# Fitting a minibinder to a Bacillus DUF3775 protein

This site on a Bacillus DUF3775 domain-containing protein poses a problem of mixed chemistry. Aromatic and oily side chains lie close to both positive and negative charges, so a binder has to cover nonpolar surface while giving the polar groups it buries a substitute for water.

Here a script mutates a helical, 63-residue minibinder, and each variant is compared with the working design, meaning the best one so far. All structures and binding outcomes come from computation, and none from measurement.

Target sequence: MTITIYSLLDDKLPLIKNVIMISEEREKSTQDYKEKEVELYRLLGRIEFEDLKTIQTIMYIGRELNGDVYNSALDSFMSMRNSLGDNPNNKDDDAYFIATKRPLHKYLKNGLVRLGFWNSNKISKTE

Starting binder: MTFEEAFRIIVKDLDEDPKMGIKKIYNIGKESKEFRRYGIKYLKENMKTDYYEELYEKLKKLE

Predicted starting complex, target first:
Amino acid sequence: MTITIYSLLDDKLPLIKNVIMISEEREKSTQDYKEKEVELYRLLGRIEFEDLKTIQTIMYIGRELNGDVYNSALDSFMSMRNSLGDNPNNKDDDAYFIATKRPLHKYLKNGLVRLGFWNSNKISKTE
Amino acid sequence: MTFEEAFRIIVKDLDEDPKMGIKKIYNIGKESKEFRRYGIKYLKENMKTDYYEELYEKLKKLE
Repeated sequence: MTITIYSLLDDKLPLIKNVIMISEEREKSTQDYKEKEVELYRLLGRIEFEDLKTIQTIMYIGRELNGDVYNSALDSFMSMRNSLGDNPNNKDDDAYFIATKRPLHKYLKNGLVRLGFWNSNKISKTE
Repeated sequence: MTFEEAFRIIVKDLDEDPKMGIKKIYNIGKESKEFRRYGIKYLKENMKTDYYEELYEKLKKLE
């Protein structure tokens, strides 16, 4: 089996879309913001460590709004992932940090676009 | 993407949420000597705020 960005992330897309949805609902909320943030933190705290790191990696890739689609999405993903460390003792800190990031949904959508999931409307609509 | 490019993306946390940025980068610096040493060099050359200096001092202490 050849490892590609699609083979790496395909099983995780439902989770990533759920995180995007919750964080987007949080930013639209005037009264429920903190409740949505807690919901997001709880979700991130109970997923597998590597799933959390995947979300974190996509978030940082998407943070640079002026970036183009990468020539090698797999190489770029792995380079960022490896820079973020492997210590599971940091999981709760990382979950809290991701859960409180603003605007998390934009970073995640842009990260997917930069990795070759090229249409943020398509990601929204098809998921 | 290079290691240095990844660091420059991560370090923007110091501008957006300095306390969490310090904690995030310090936690990585504890486990990765290479990350820590590049971080020390970058912070010294790009000192912008007291938070940059705070993180610089924390990373130096891990040396």

## The first loop and its flanking helices

Asp17, in the loop after the binder's first helix, has no steady contact with the target. The mutation modeled here is Asp17 to Gln, and it appears to enhance binding.

Gln17 rests against target Phe97 and Lys101, and hydrogen bonds to Thr100, Lys101 and the backbone of Phe97. The likely advantage is a longer side chain whose amide can both donate and accept hydrogen bonds. Gln17 joins the working design.

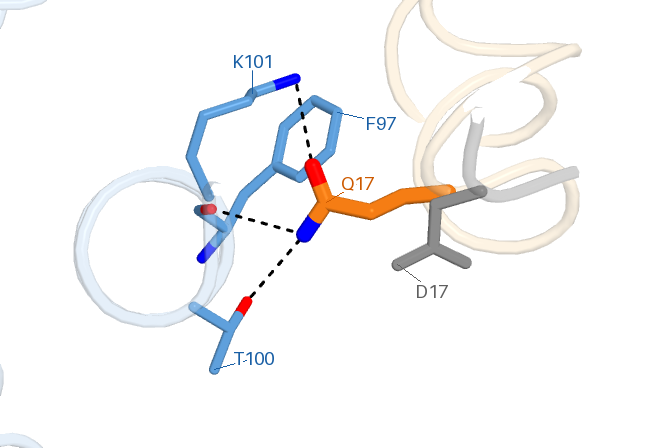
Asp17 to Gln beside target Phe97, Thr100 and Lys101, with the old side chain gray, the new one orange and target residues blue. Only one of the repeated predictions is pictured each time, with dashes for its possible hydrogen bonds; only those that persist from model to model count as bonds in the text.

On the binder's first helix, Asp13 forms salt bridges with target Arg63 and Lys101, hydrogen bonds to Tyr60, and lies against Tyr60 and Phe97. If you change Asp13 to Tyr, predicted binding drops sharply.

The variant cannot be placed reliably on the target, so its contacts are unknown. A bulky neutral ring is probably a poor substitute for a small acid between positive charges.

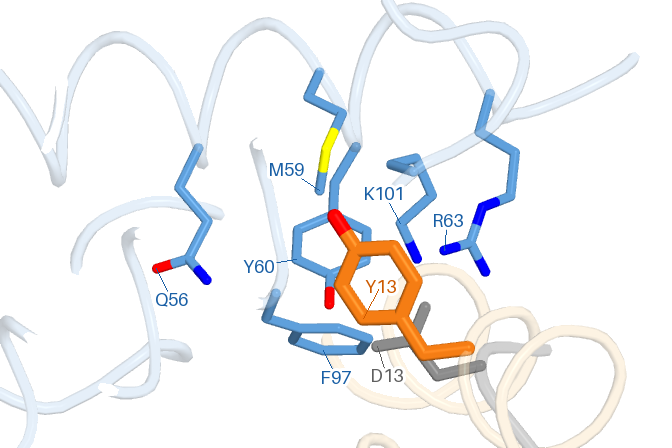
Asp13 to Tyr, overlaid on the earlier pose near target Tyr60, Arg63, Phe97 and Lys101.

Asp13 to Arg replaces the same salt-bridging acid. Should it be adopted, the target is expected to be held far more weakly.

Again no dependable pose emerges. Arginine would plausibly crowd the spot and repel target Arg63 and Lys101, and Asp13 stays.

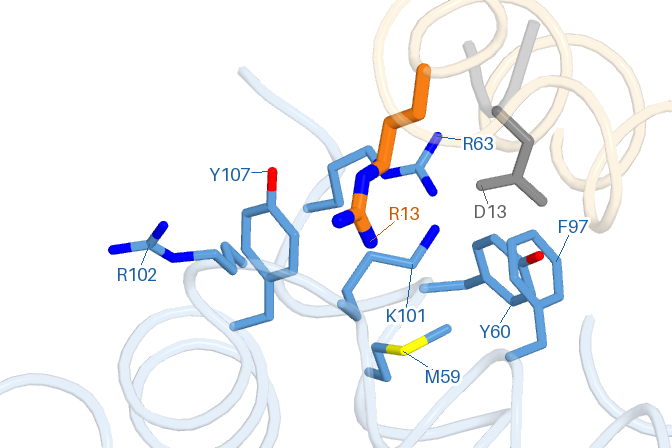
Asp13 to Arg, overlaid on the earlier pose near target Tyr60, Arg63 and Lys101.

The next variant combines Ile9 to Pro with Glu31 to Met. Ile9, in the first helix, touches target Tyr60 and Met80 and makes a backbone hydrogen bond to Arg63. Glu31, in the second, touches target Asn87 and hydrogen bonds to the backbone of Asp86. The prediction for the pair: strongly unfavorable.

The modeled complex is too uncertain to read. Proline lacks the backbone NH that a helix relies on, which makes it a suspect, but the two effects cannot be separated.

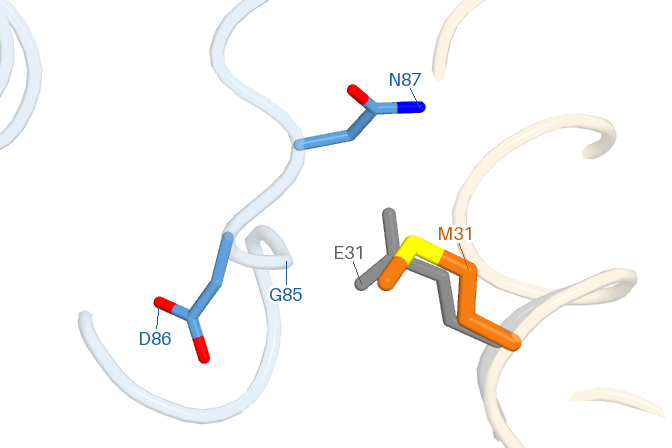
Glu31 to Met, overlaid on the earlier pose near target Gly85, Asp86 and Asn87.

Let's talk about Glu16 to Val. At the end of the binder's first helix, Glu16 pairs with target Arg63 and Lys101, and both touches and hydrogen bonds to Tyr107. The mutation is predicted to hurt binding badly.

No trustworthy placement is found. A branched, oily side chain may suit neither this positively charged neighborhood nor the end of the helix.

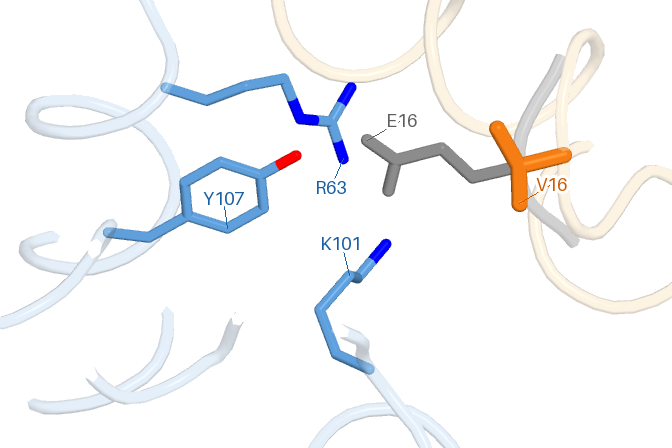
Glu16 to Val, overlaid on the earlier pose near target Arg63, Lys101 and Tyr107.

## The aromatic center and its surroundings

Lys24, on the binder's second helix, lies against target Tyr60 and Phe97 and forms a salt bridge with Asp94, while sitting near the like charge of Lys53. Modeling Lys24 to Phe suggests that it enhances binding.

The ring nestles among target Gln56, Tyr60, Leu84, Asp94 and Phe97. Filling this partly nonpolar space and relieving the repulsion apparently outweigh the lost salt bridge. Phe24 is carried forward.

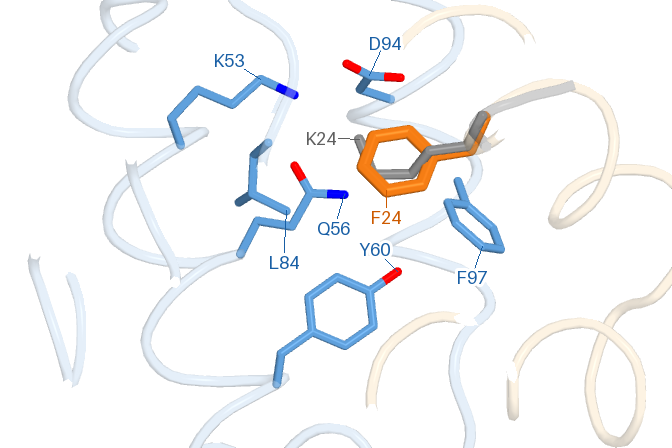
Lys24 to Phe among target Lys53, Gln56, Tyr60, Leu84, Asp94 and Phe97.

One helical turn away, binder Met20 leans on target Tyr96 and Phe97. If you change Met20 to Gln, predicted binding stays about where it is.

Gln20 touches the same rings, suggesting that a side chain of similar length will do even when it is polar. The working design keeps Met20.

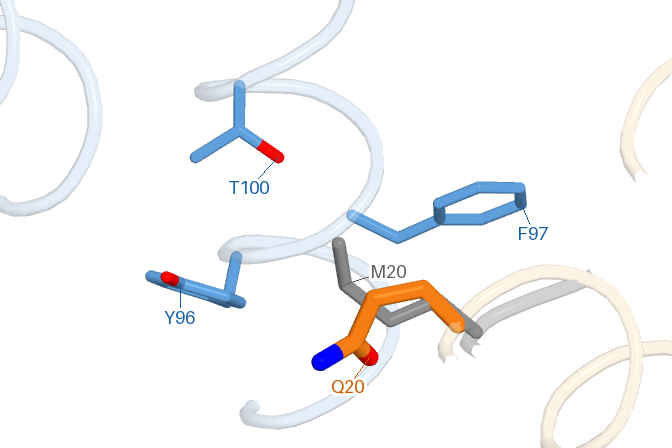
Met20 to Gln beside target Tyr96, Phe97 and Thr100.

Near the start of the binder's first helix, Phe3 rests on target Ser83. Should Phe3 to Ile be adopted, the target is expected to be held more tightly.

Ile3 only grazes Ser83, while distant binder Glu16 regains its packing against target Tyr107. These contacts do not readily explain the gain. Ile3 enters the working design.

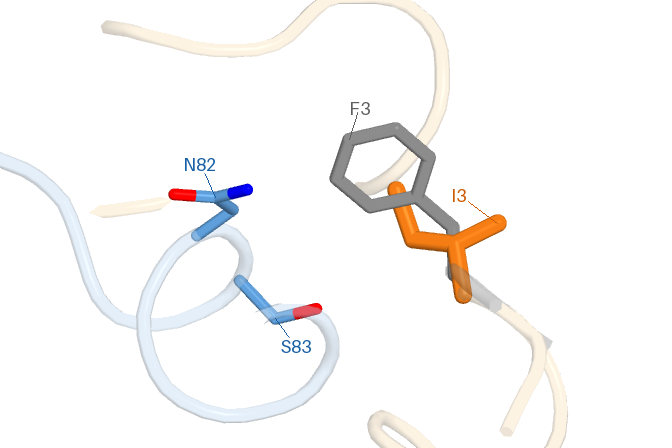
Phe3 to Ile beside target Asn82 and Ser83.

Gln17 to Arg arrives together with Phe24 to Ala. Gln17 hydrogen bonds to target Phe97, Thr100 and Lys101, and Phe24 fills the space by target Tyr60, Leu84 and Phe97. The computed verdict: strongly unfavorable.

Arg17 still bonds to target Thr100 but brings positive charge close to Lys101, and Ala24 makes no lasting contact. Repulsion, an emptied pocket or both could be responsible.

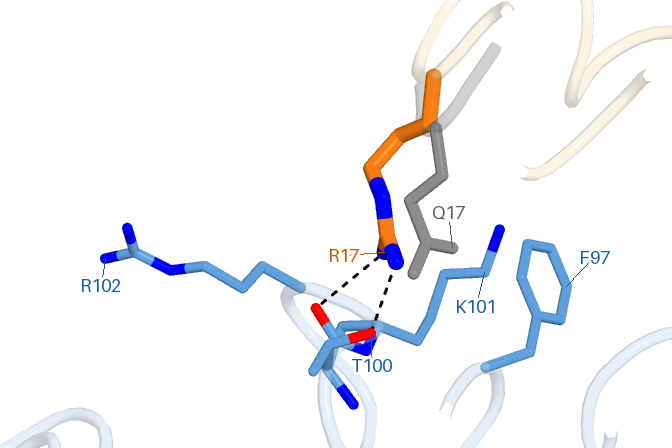
Gln17 to Arg beside target Phe97, Thr100, Lys101 and Arg102.

Consider Gly21 to Ser, at a second-helix position that just brushes target Phe97. It is predicted to hurt binding.

Ser21 presses on that ring, while binder Ile10 loses contact with target Met80, and binder Lys12 and Glu16 lose their interactions with target Arg63. Even a small side chain here may wedge the surfaces apart, and Gly21 stays.

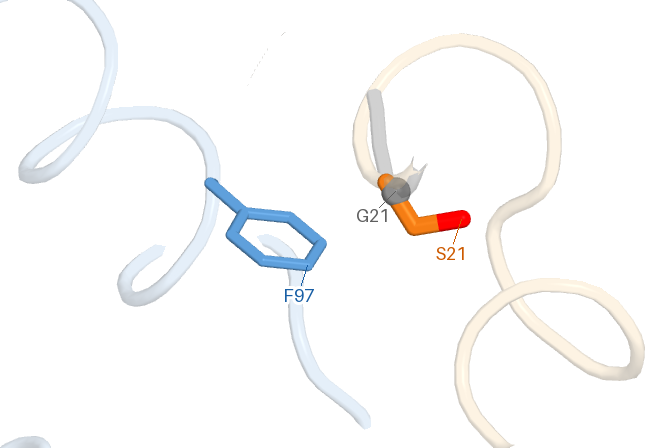
Gly21 to Ser beside target Phe97.

## The charged flanks and beyond

Binder Glu16 now forms a salt bridge with target Arg63 and a hydrogen bond with Tyr107. The mutation modeled is Glu16 to Asp, and it appears to leave binding essentially unaffected.

The shorter acid gives up those contacts and only skims target Arg102. They therefore seem dispensable, and an acidic or polar residue near this basic patch may be enough. Glu16 is retained.

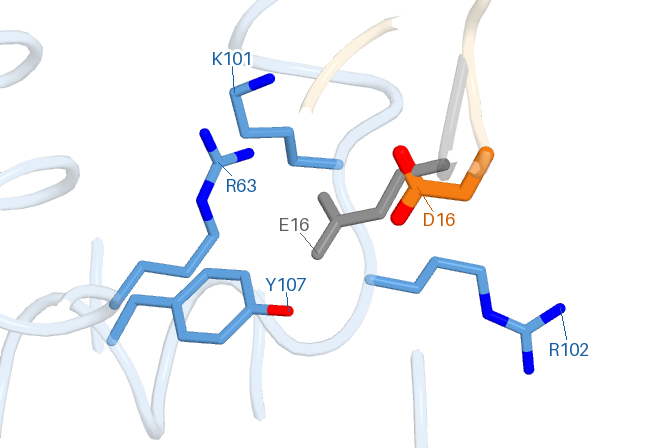
Glu16 to Asp near target Arg63, Lys101, Arg102 and Tyr107.

In the binder's loop, Gln17 hydrogen bonds to target Thr100, Lys101 and the Phe97 backbone. If you change Gln17 to Asp, restoring the starting residue, predicted binding falls steeply.

Asp17 touches target Phe97 but makes none of those hydrogen bonds. Despite the nearby target Lys101, negative charge seems unable to replace the reach and donor group of glutamine.

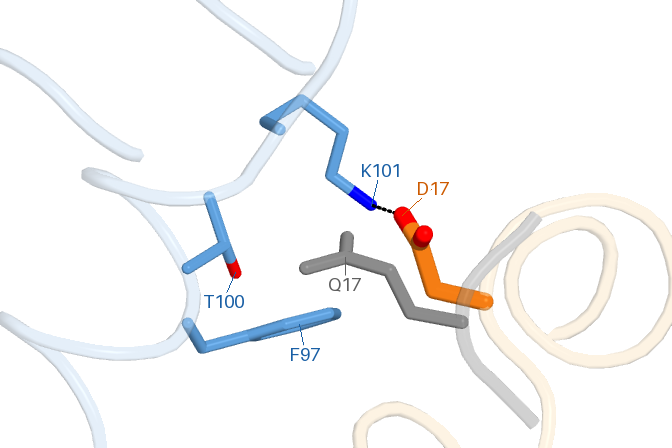
Gln17 to Asp beside target Phe97, Thr100 and Lys101.

Asn27, on the binder's second helix, sits against target Asn90. Should Asn27 to Arg be adopted, the target is expected to be held about equally tightly.

Arg27 adds a hydrogen bond to target Asn90 and a salt bridge with Asp94, but approaches the positive Lys53. Binder Ile10 and Ile28 also lose touch with target Leu84. Gains and losses may cancel, and the variant is set aside.

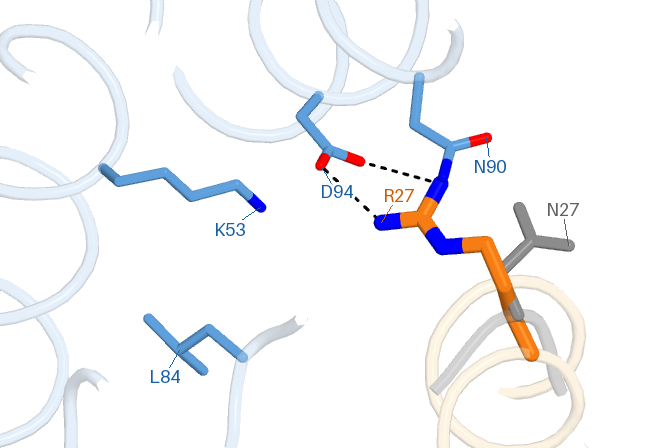
Asn27 to Arg near target Lys53, Leu84, Asn90 and Asp94.

Asp50 to Glu alters a residue in the binder's fourth helix that has no steady contact with the target. The predicted effect: essentially none.

Glu50 likewise stays clear of the target, which probably explains the result. Asp50 is kept.

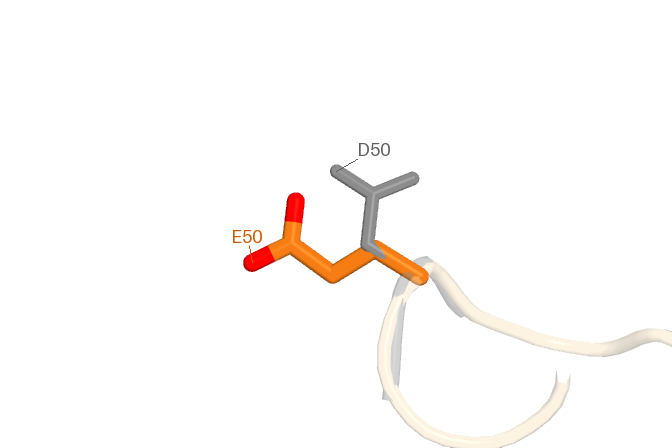
Asp50 to Glu, with no target residue close enough to draw.

## Across the helical face

Let's turn to Phe24 to Tyr, which adds a hydroxyl to the ring lying among target Gln56, Tyr60, Leu84, Asp94 and Phe97. It is predicted to hurt binding severely.

Tyr24 gains a hydrogen bond to target Gln56 but loses contact with Leu84. The hydroxyl may shift the ring, or cost more to strip of water than the new bond repays. Phe24 stays.

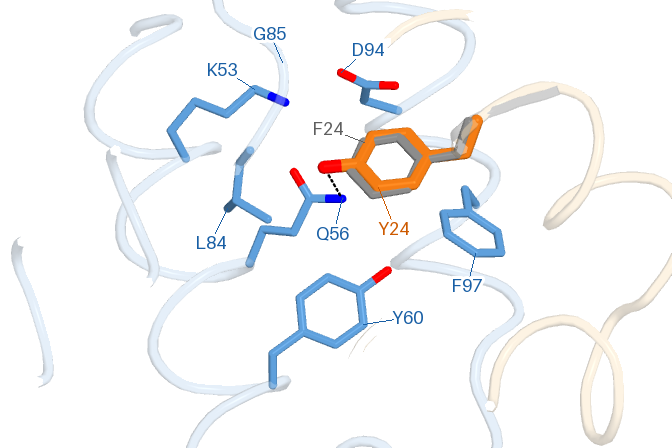
Phe24 to Tyr among target Gln56, Tyr60, Leu84, Asp94 and Phe97.

Binder Glu16 reaches target Arg63 and Tyr107. This time the modeled mutation is Glu16 to Ile, and it appears to impair binding greatly.

The binder adopts a different pose, in which Ile16 has no consistent partner. Since Val also fares poorly while Asp is tolerated, the likely trouble is trading an acid for a hydrophobic side chain that branches next to the backbone.

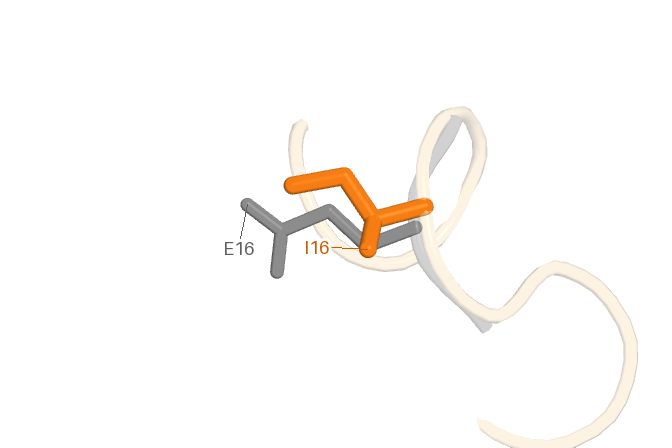
Glu16 to Ile, with the old binder overlaid on the new pose and no target residue close enough to draw.

Phe35, in the binder's third helix, makes only glancing contact with target Ser83. If you change Phe35 to Leu, predicted binding holds roughly steady.

Leu35 meets Ser83 just as lightly, so the ring seems to add little to the interface. Phe35 remains in the working design.

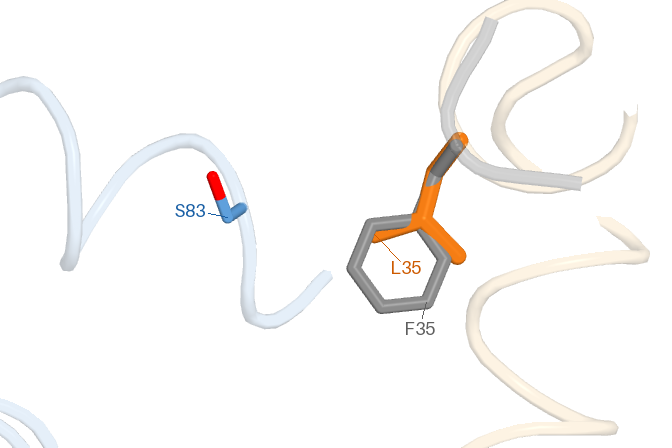
Phe35 to Leu beside target Ser83.

Asp13 to Asn and Phe24 to Asn come as a pair, replacing the acid between target Arg63 and Lys101 and the ring beside target Tyr60, Leu84 and Phe97. Should both be adopted, the target is expected to be held far more weakly.

No reliable bound arrangement results. Neutralizing position 13 and making position 24 small and polar could each be costly, but their shares are unknown.

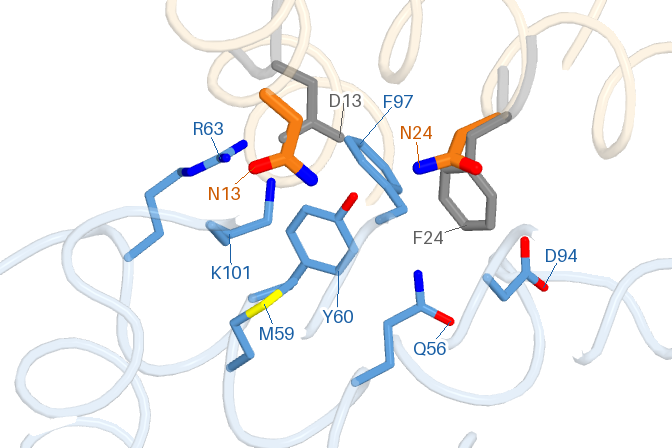
Asp13 to Asn and Phe24 to Asn, overlaid on the earlier pose near target Tyr60, Arg63, Phe97 and Lys101.

Another variant joins Ala6 to Ile with Asn27 to Arg. Ala6, on the first helix, touches target Met80, and Asn27 touches target Asn90. The prediction for the combination: favorable.

Ile6 spreads across target Ser79, Met80 and Ser83, and Arg27 again engages target Asn90 and Asp94. Because Arg27 alone makes little difference, the broader packing of Ile6 is the likely source of the gain, though the two could cooperate. Both are kept.

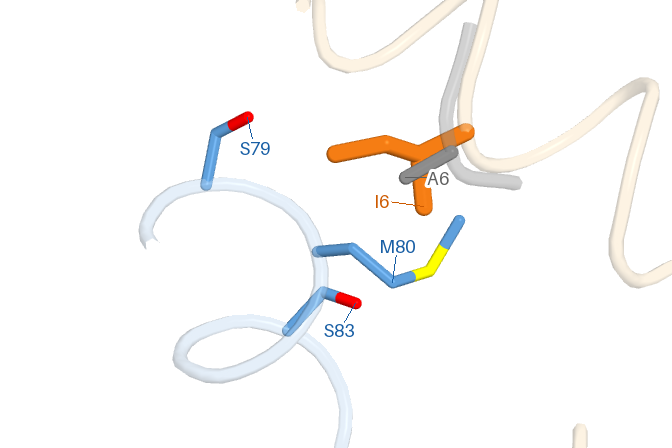
Ala6 to Ile beside target Ser79, Met80 and Ser83.

## The whole interface

That variant is the best design overall, carrying Phe3 to Ile, Ala6 to Ile, Asp17 to Gln, Lys24 to Phe and Asn27 to Arg. It is predicted to bind far better than the starting binder, and its interface is modeled with confidence.

Final binder: MTIEEIFRIIVKDLDEQPKMGIKFIYRIGKESKEFRRYGIKYLKENMKTDYYEELYEKLKKLE

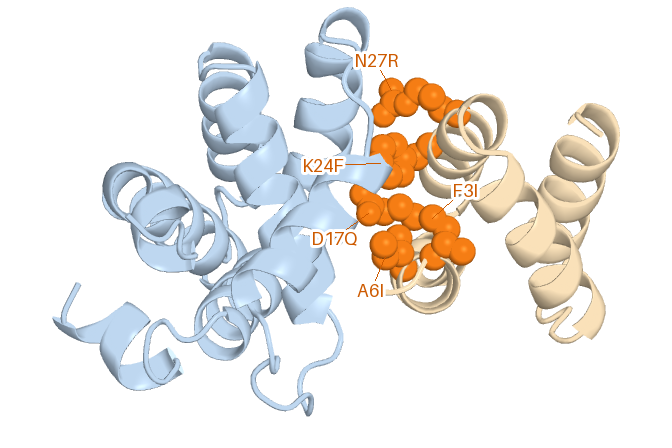
The final complex, with the target pale blue, the binder pale orange and side chains that differ from the start as orange spheres.

The predictions favor a binder with a nonpolar center and well-placed polar groups around it. Binder Ile6, Ile9 and Ile10 together cover target Met80 and Tyr60, while Phe24 fits among target Tyr60, Leu84 and Phe97, and Gly21 leaves room for Phe97. On the basic flank, they favor Asp at binder position 13 between target Arg63 and Lys101, either acid at 16, and Gln at 17 to hydrogen bond around target Thr100. Ile is preferred to Phe at binder position 3 for unclear reasons, and positions 20, 27, 35 and 50 tolerate the substitutions tried.

The predictions argue against a bulky or positive residue at binder position 13, branched hydrophobic residues at 16, Asp at 17, added bulk at 21, and a charged or hydroxyl-bearing side chain at 24. An extra hydrogen bond or salt bridge need not improve predicted binding, as the variants that gain one while giving up contact with target Leu84 suggest.